A tyrosine sits in a loop near the C-terminus of the target, the ribonuclease VapC from Alphaproteobacteria. It offers a binder an aromatic ring to lie against, with backbone groups available for hydrogen bonds and charged helical residues nearby. The binder here was a nanobody, and residues are numbered sequentially along each chain, not by an antibody scheme. All structures and binding effects below were computed, not measured.

Target sequence: MYLLDTNIVSADAPAKRRVGPEAFTAWAHERSESLYLSTVTIAEIEAGIARAVRIGATTKAERLRRWLAALEHFYAERILPFGLDEARRAGAILDRARAHDPGFEDIAIAATAAVRGFTVLTANERHFAPLGVQYVNPLKQLPR

Starting nanobody: EVQLVESGGGLVQAGGSLRLSCVASGINYNLYNMAWYRQPPGNERDWVATINGDDTYYADSVKGRFTVSRDNAKNTLYLQMNSLEPEDTATYYCWDNYRQIWGQGTLVTVSS

Here is the predicted structure of the unmutated complex.
């Protein structure tokens, strides 16, 4: 079971990858029932939409809104809430990695995965390395 | 029943070296995704290094001086610490990212 970090879900592809977009998409379709999102990822996407509206990038905001709606429909019940169990785990992660001042969004995603024994899929391995959770970069090598 | 036991700590002069070991016990143990943390006296816990498969990551404060490695045949995680500084004084813990368990800790003291 995998929890996708926002950068894996985003429309922008990383510049340096061993796994092409077509191969990743095919893998994700085959494994769709094993892929989960966090409500924190939804919040990050919503913040991006709100920014696009504020700066007058109306066409981008409309595209992002349609994309988010499709994402919510596709994942449905596989969009995981950040509840009390996640909050308790996030506190432990924060204490473990406090000196590195990790972003709370990364902590919250890590906590959501750790509560369920899921592996985080992220292109930002360096952000997750201090957090003491399971993570892989699917753009380097697709998980089995 | 799964345990992580650190060893190799001790007193060393600034500029010196130590190698820490973390031996894992238990059936079918693997050390694929492991980390080292440290807690200086009277201070908060701090991340040191992570090994995830073949990839290694280091805190900026130890990069170039510390090397994390593992020997799966011996069920042992290592931390090679070179060019030690008094700021490296801490209790060092190994951490299993999968099982979410700590080792007991081993104290490293670096004198000036």
């Amino acid at each position: 079971m995998y929890l996708l970090d926002t950068n894996i879900v985003s429309a922008d592809a990383p510049a340096k990858r061993r796994v092409g977009p077509e191969a990743f998409t095919a893998w994700a379709h085959e494994r769709s029932e094993s892929l989960y999102l966090s409500t924190v990822t939804i919040a990050e996407i919503e913040a991006g939409i709100a920014r696009a509206v504020r700066i007058g990038a109306t066409t981008k905001a409309e595209r992002l809104r349609r994309w988010l709606a499709a994402l919510e429909h596709f994942y449905a019940e596989r969009i995981l809430p950040f509840g009390l169990d996640e909050a308790r785990r996030a506190g432990a992660i924060l204490d473990r990695a406090r000196a590195h001042d990790p972003g709370f969004e990364d902590i919250a995603i890590a906590a959501t995965a750790a509560v369920r024994g899921f592996t985080v899929l992220t292109a930002n391995e360096r952000h997750f390395a201090p957090l003491g959770v399971q993570y892989v970069n699917p753009l380097k090598q697709l998980p089995r | 029943e799964v345990q992580l036991v650190e060893s190799g700590g001790g007193l060393v002069q600034a500029g010196g070296s130590l190698r820490l070991s973390c031996v894992a016990s238990g059936i079918n143990y693997n050390l694929y995704n492991m980390a080292w943390y440290r807690q200086p006296p009277g201070n908060e816990r701090d991340w040191v290094a992570t090994i995830n498969g073949d990839d290694t990551y280091y805190a900026d404060s130890v990069k170039g001086r510390f090397t994390v490695s593992r020997d799966n045949a011996k069920n042992t995680l290592y931390l090679q610490m070179n060019s030690l500084e008094p700021e490296d004084t801490a209790t060092y813990y190994c951490w299993d990212n999968y099982r979410q368990i700590w080792g007991q800790g081993t104290l490293v003291t670096v004198s000036s």

In the starting model, the nanobody's CDR2 lay against target Glu125, Arg126, Ala129 and Tyr135, while CDR3 followed the target loop from Gly132 to Gln134. The framework took part too, with Trp47 resting on target His100, Ala129 and Pro130. Each trial made replacements in the best nanobody so far, called the reference, and was compared with it.

## Trial 1: positions 58 and 100

When Tyr58Trp + Gln100Trp was made, predicted recognition of the target deteriorated sharply. Tyr58 in CDR2 had made no lasting contact, whereas Gln100 in CDR3 had hydrogen-bonded to the backbone of target Gly132. A bulky indole may have fitted poorly in place of that amide, but the variant could not be placed reliably, and neither replacement was tested alone.

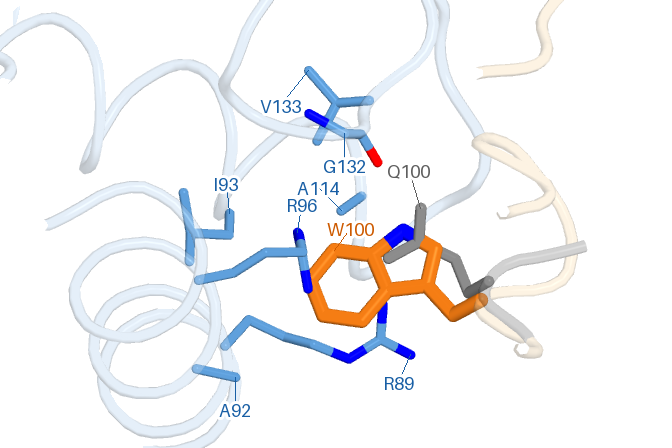
Gln100Trp near target Arg96, Gly132 and Val133, with the old side chain gray, the new one orange and target residues blue. Here and below, any dashes link polar atoms that lie close in one sampled model; only those that persist from model to model count as bonds in the text.

## Trial 2: positions 52 and 57

The predicted binding outlook for Asn52Lys + Tyr57Arg was strongly negative. In CDR2, Asn52 had bonded to the backbone of target Tyr135, while Tyr57 had bonded to target Glu125 and leaned on Arg126 and Ala129. No dependable pose emerged. Long cationic side chains might seem suited to that glutamate, but the arginine beside it could have repelled them.

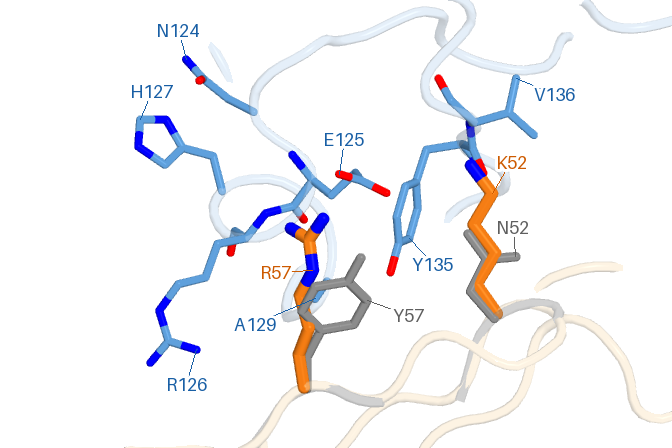
Asn52Lys + Tyr57Arg laid onto the earlier pose, near target Glu125, Arg126 and Tyr135.

## Trial 3: positions 55 and 58

With Asp55Ala + Tyr58Asp, the modelled complex seemed about as tightly bound as before. Alanine removed a negative charge close to target Glu125, and position 58 still had no steady partner. Elsewhere, binder Glu44 traded its salt bridge to target Arg98 for a backbone hydrogen bond. Gains and losses may have cancelled, and the starting design remained the reference.

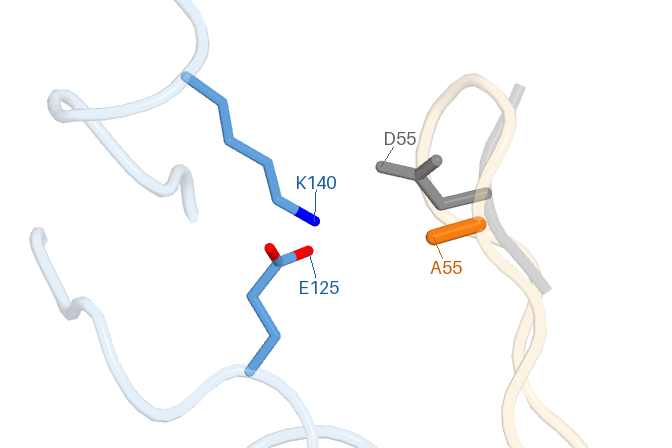
Asp55Ala beside target Glu125 and Lys140.

## Trial 4: positions 57 and 97

For Tyr57His + Asn97Ser, the computed change in binding was a large increase. The smaller histidine ring still lay against target Glu125, Arg126 and Ala129, though without tyrosine's hydrogen bond. In CDR3, Ser97 kept contact with target Val133 but left Gly132, and binder Glu44 gained a backbone hydrogen bond to target Arg98. These modest changes did not explain so large a gain. Both replacements were carried forward.

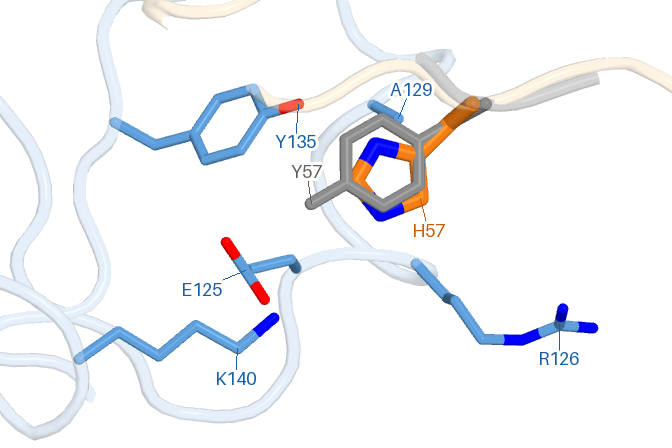
Tyr57His among target Glu125, Arg126 and Ala129.

## Trial 5: positions 52 and 97

Against the reference, Asn52Tyr + Ser97Asn won on predicted affinity. Asn52 had reached only target Tyr135, whereas Tyr52 spread across target Glu125, Tyr135, Val136, Asn137 and Lys140 and bonded to the Asn137 backbone. Tyrosine pairs a broad ring with a polar tip, which plausibly suited this partly polar surface.

The pose shifted, and the restored Asn97 now bonded to the backbone of target Val133 and Tyr135. In CDR1, Asn33 engaged target Tyr135 and Tyr32 met target Gln141, although framework Tyr37 lost contacts. The credit could not be divided, and both replacements entered the reference.

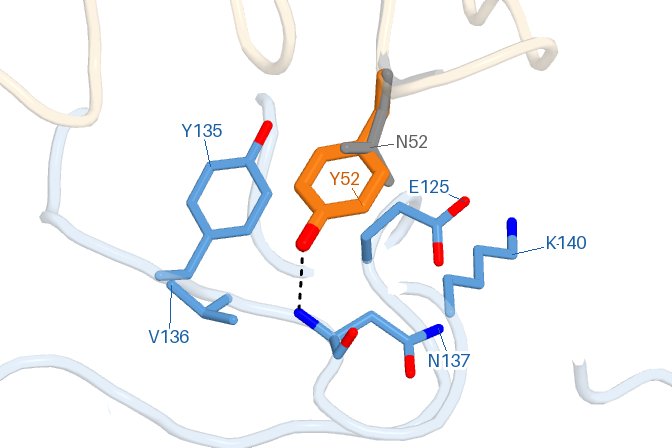
Asn52Tyr near target Tyr135, Asn137 and Lys140, with the old binder laid onto the new pose.

## Trial 6: positions 98 and 100

Once Tyr98Gln + Gln100Asp was made, predicted recognition improved. Locally little changed: position 98 still bonded to target Gln134 through its own backbone, and Asp100 rested against that residue as Gln100 had. Farther away, binder Tyr37 gained a bond to the target Gly132 backbone, Glu44 a salt bridge to target Arg96, and Trp95 contact with target Val133, while His57 lost a bond it had acquired to target Glu125. The benefit may therefore have been indirect. This pair became part of the reference.

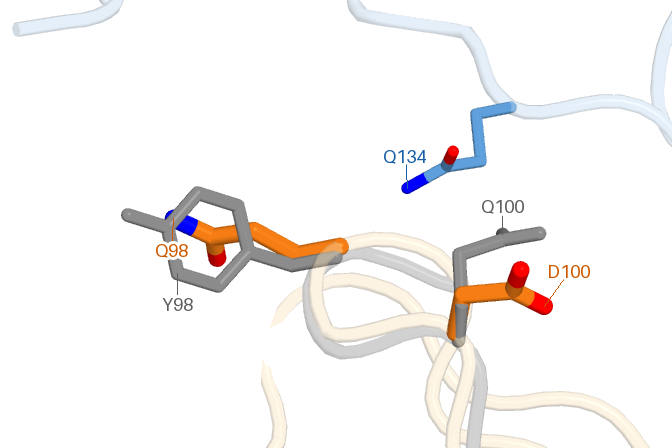
Tyr98Gln + Gln100Asp beside target Gln134.

## Trial 7: positions 32 and 52

The computed outlook for Tyr32Asp + Tyr52Met was much weaker binding. Asp32 only grazed target Gln141, where the ring had rested. Met52 still touched target Glu125 and Tyr135 but gave up Val136, Asn137 and Lys140, along with the backbone bond. Binder Asn33 also let go of target Tyr135. Losing aromatic surface at both positions probably loosened this side of the interface.

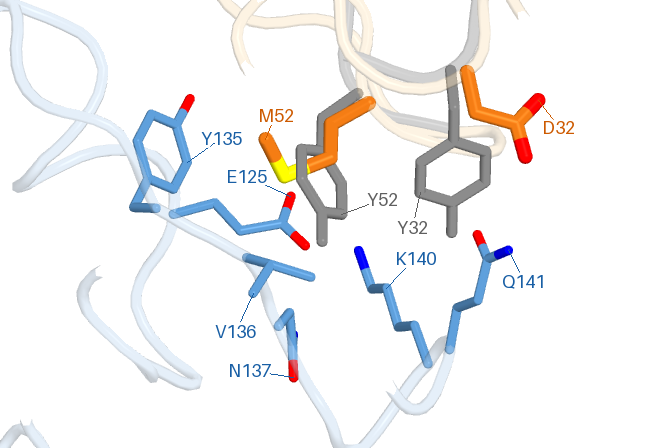
Tyr32Asp + Tyr52Met near target Tyr135, Asn137 and Gln141.

## Trial 8: positions 52 and 97

With Tyr52Phe + Asn97Ser, the modelled complex seemed far more loosely bound, and its geometry was uncertain. Phenylalanine lacks the hydroxyl that presumably reached the target Asn137 backbone, and serine is shorter than the asparagine that had bonded to target Val133 and Tyr135. Ser97 had belonged to a winning pair in trial 4, so any cost from it probably depended on the newer pose.

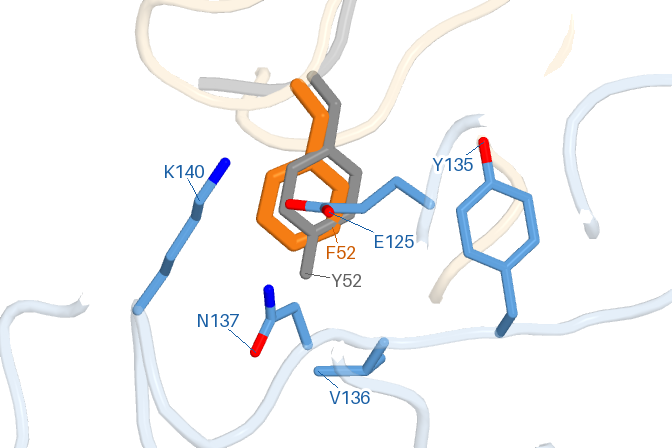
Tyr52Phe beside target Tyr135, Val136 and Asn137.

## Trial 9: positions 52 and 97

For Tyr52Gln + Asn97Leu, the predicted change in binding was a large decrease. No trustworthy pose was found, leaving only chemistry as a guide. Glutamine is polar but lacks the flat face that Tyr52 had presented to the target loop. Leucine is close to asparagine in size, but its side chain cannot hydrogen-bond to the target backbone.

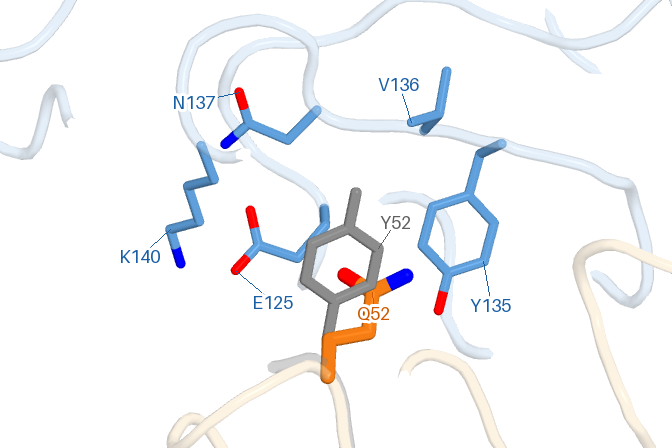
Tyr52Gln laid onto the earlier pose, near target Tyr135, Asn137 and Lys140.

## Trial 10: positions 55 and 98

Against the reference, Asp55Asn + Gln98Arg lost heavily on predicted affinity and could not be positioned with confidence. By now Asp55 formed salt bridges with target Lys16 and Lys140, which a neutral amide cannot do. Those bridges had been absent when Asp55Ala was tolerated in trial 3, which could reconcile the results. Gln98 had bonded to target Gln134 through its backbone, but arginine's bulk and charge may also have hurt.

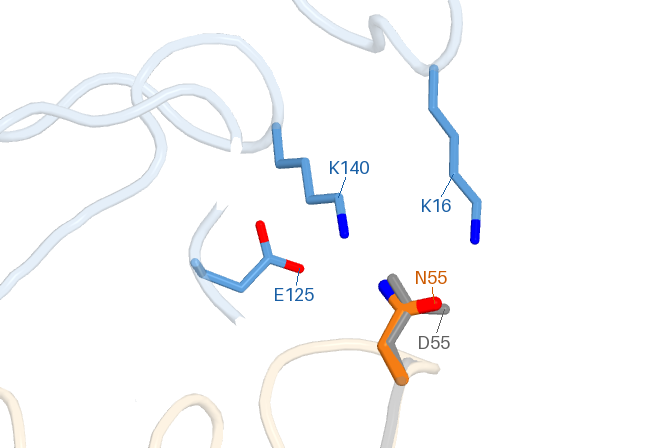
Asp55Asn laid onto the earlier pose, near target Lys16, Glu125 and Lys140.

## Trial 11: positions 33 and 97

When Asn33Val + Asn97Met was made, predicted recognition deteriorated. Val33 lost the hold that Asn33 had on target Tyr135. Met97 still lay against target Gln134 and Tyr135 and kept the bond made by its own backbone, but the bonds to the target's Val133 and Tyr135 backbone vanished. Binder Asp55 also parted from target Lys16. Nonpolar contact apparently did not make up for the missing amides.

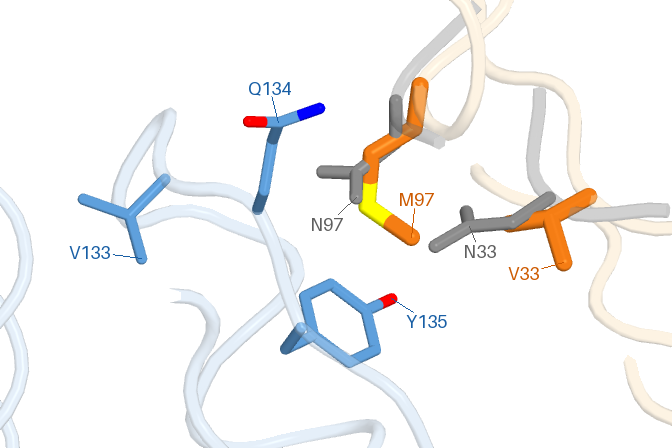
Asn33Val + Asn97Met along target Val133, Gln134 and Tyr135.

## Trial 12: positions 32 and 97

The predicted binding outlook for Tyr32His + Asn97Ser was very poor. His32 scarcely reached target Gln141, which Tyr32 had leaned on. Ser97 still touched target Tyr135 but made none of asparagine's hydrogen bonds, and binder Asn33 lost that tyrosine too. New bonds from binder Tyr37 and His57 did not compensate. This again suggested that the shifted pose favored Asn97, although His32 may have shared the blame.

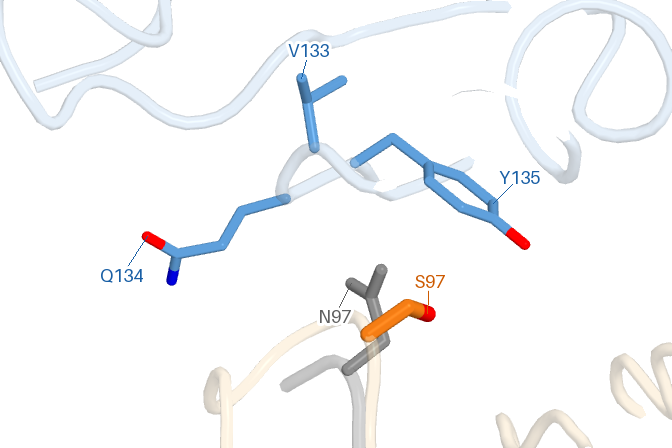
Asn97Ser beside target Val133, Gln134 and Tyr135.

## Trial 13: positions 50 and 52

With Thr50Pro + Tyr52Met, the computed complex seemed much more loosely bound and had no credible pose. Thr50 had rested on target Ala129, and proline, which restricts the backbone and lacks an amide hydrogen, may have distorted the start of CDR2. Methionine again removed the ring and hydroxyl that had spanned the target loop.

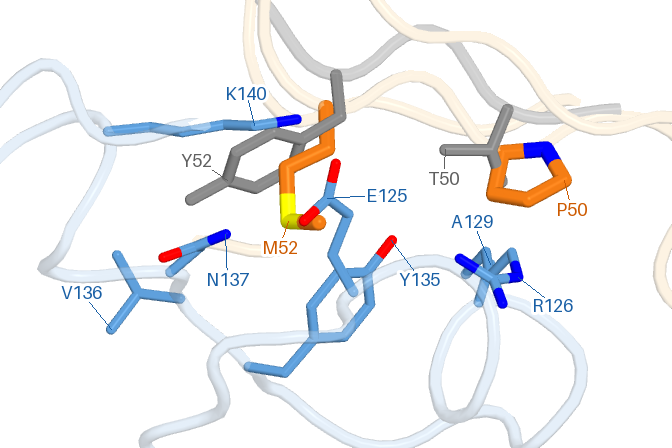
Thr50Pro + Tyr52Met laid onto the earlier pose, near target Ala129, Tyr135 and Asn137.

## Trial 14: positions 32 and 52

For Tyr32Leu + Tyr52Lys, the expected change in binding was a steep decrease. The rings that had met target Gln141 and the surface around target Tyr135 were both gone. Lys52 might have paired with target Glu125, but it would also have approached target Lys140. Without a reliable model, that repulsion remained a conjecture.

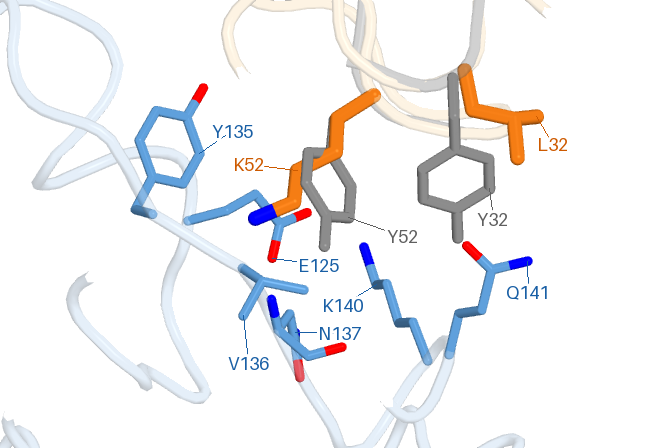
Tyr32Leu + Tyr52Lys laid onto the earlier pose, near target Glu125, Lys140 and Gln141.

## Trial 15: positions 52 and 59

Against the reference, Tyr52Thr + Ala59Val lost by a wide margin on predicted affinity, and its placement was unresolved. Threonine has a hydroxyl, but probably on too short a side chain to reach target Asn137 as Tyr52 had. Ala59 had only brushed target His100, so the effect of the larger valine was unclear.

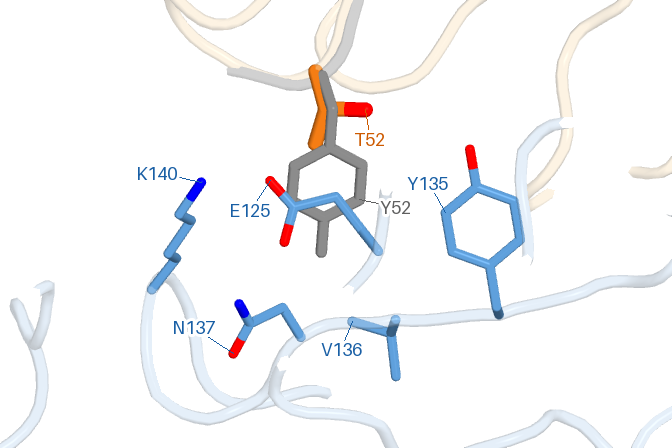
Tyr52Thr laid onto the earlier pose, near target Tyr135, Val136 and Asn137.

## Trial 16: positions 95 and 99

Once Trp95Ser + Arg99Leu was made, predicted recognition deteriorated greatly. Trp95 in CDR3 had covered target Gly132 and Val133, whereas serine made no stable contact. Glycine lets a large ring approach the backbone closely, so removing the indole probably left a gap. Position 99 stayed peripheral with either side chain. Binder Asn33 and Tyr37 lost hydrogen bonds, and gains at Asn97 and Gln98 did not offset the damage.

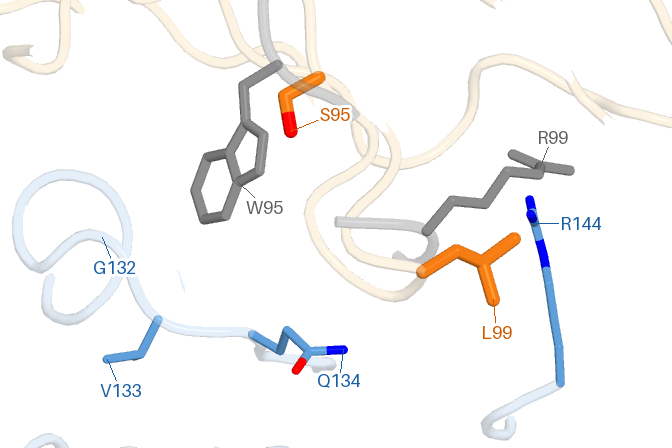
Trp95Ser + Arg99Leu near target Gly132, Val133, Gln134 and Arg144.

## Trial 17: positions 33 and 54

The computed binding outlook for Asn33Lys + Asp54Tyr was strongly negative. Asn33 had bonded to and rested on target Tyr135, while Asp54 had formed a salt bridge with target Arg18. Lysine may have been too long for the first role, and tyrosine lacked the charge for the second. No convincing pose was available to check either idea.

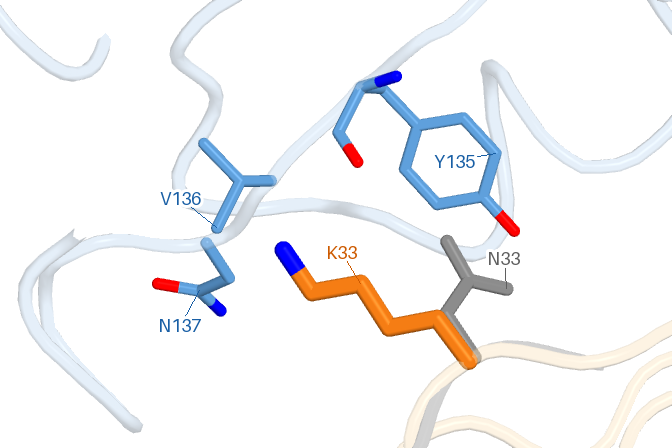
Asn33Lys laid onto the earlier pose, near target Tyr135, Val136 and Asn137.

## Trial 18: positions 98 and 100

With Gln98Asn + Asp100Ala, the modelled complex seemed far more loosely bound. Both old residues had engaged target Gln134, but the pose shifted and their shorter successors merely skimmed other target residues, including Val136. Binder Tyr37 lost its bond to target Gly132, and the salt bridges to target Arg96 and Arg18 broke. As in trial 6, these CDR3 positions appeared to influence how the whole nanobody sat.

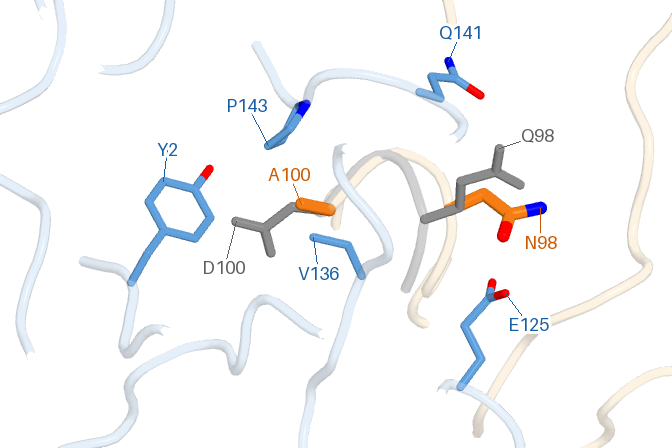
Gln98Asn + Asp100Ala near target Val136, Gln141 and Pro143, with the old binder laid onto the new pose.

## The resulting design

The best design overall came from trial 6 and was predicted to bind far better than the start. It carried Asn52Tyr + Tyr57His + Tyr98Gln + Gln100Asp, with position 97 returned to asparagine.

Final nanobody: EVQLVESGGGLVQAGGSLRLSCVASGINYNLYNMAWYRQPPGNERDWVATIYGDDTHYADSVKGRFTVSRDNAKNTLYLQMNSLEPEDTATYYCWDNQRDIWGQGTLVTVSS

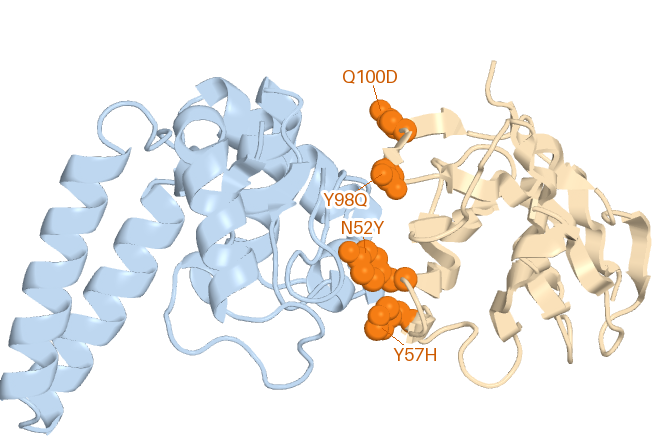
The whole final complex, with the target pale blue, the binder pale orange and the side chains that differ from the start as orange spheres.

## What this target wants

The predictions favored a binder that followed the target loop from Gly132 to Gln141 with aromatic rings and short amides. Because replacements came in pairs, each position's role remained an inference. The most consistent case was Tyr52, which combined broad contact with a bond to the target Asn137 backbone; every pair that replaced it fared far worse. In the final pose, the models also favored Asn33 and Asn97 for hydrogen bonds around target Tyr135, Trp95 over target Gly132 and Val133, and Tyr32 against target Gln141.

Around that core, the favored design set acidic side chains against basic ones: Asp54 with target Arg18, Asp55 with target Lys16 and Lys140, and Glu44 with target Arg96. It also placed a compact His57 against target Arg126, and Gln98 and Asp100 beside target Gln134. Framework Tyr37, Asp46 and Trp47 made further contacts but were never varied.

The predictions disfavored pairs that stripped the interface of rings, exchanged its hydrogen-bonding asparagines for nonpolar side chains, put proline at position 50, or shortened Gln98 and Asp100 together. They also disfavored every pair that brought a new lysine or arginine to this already basic site.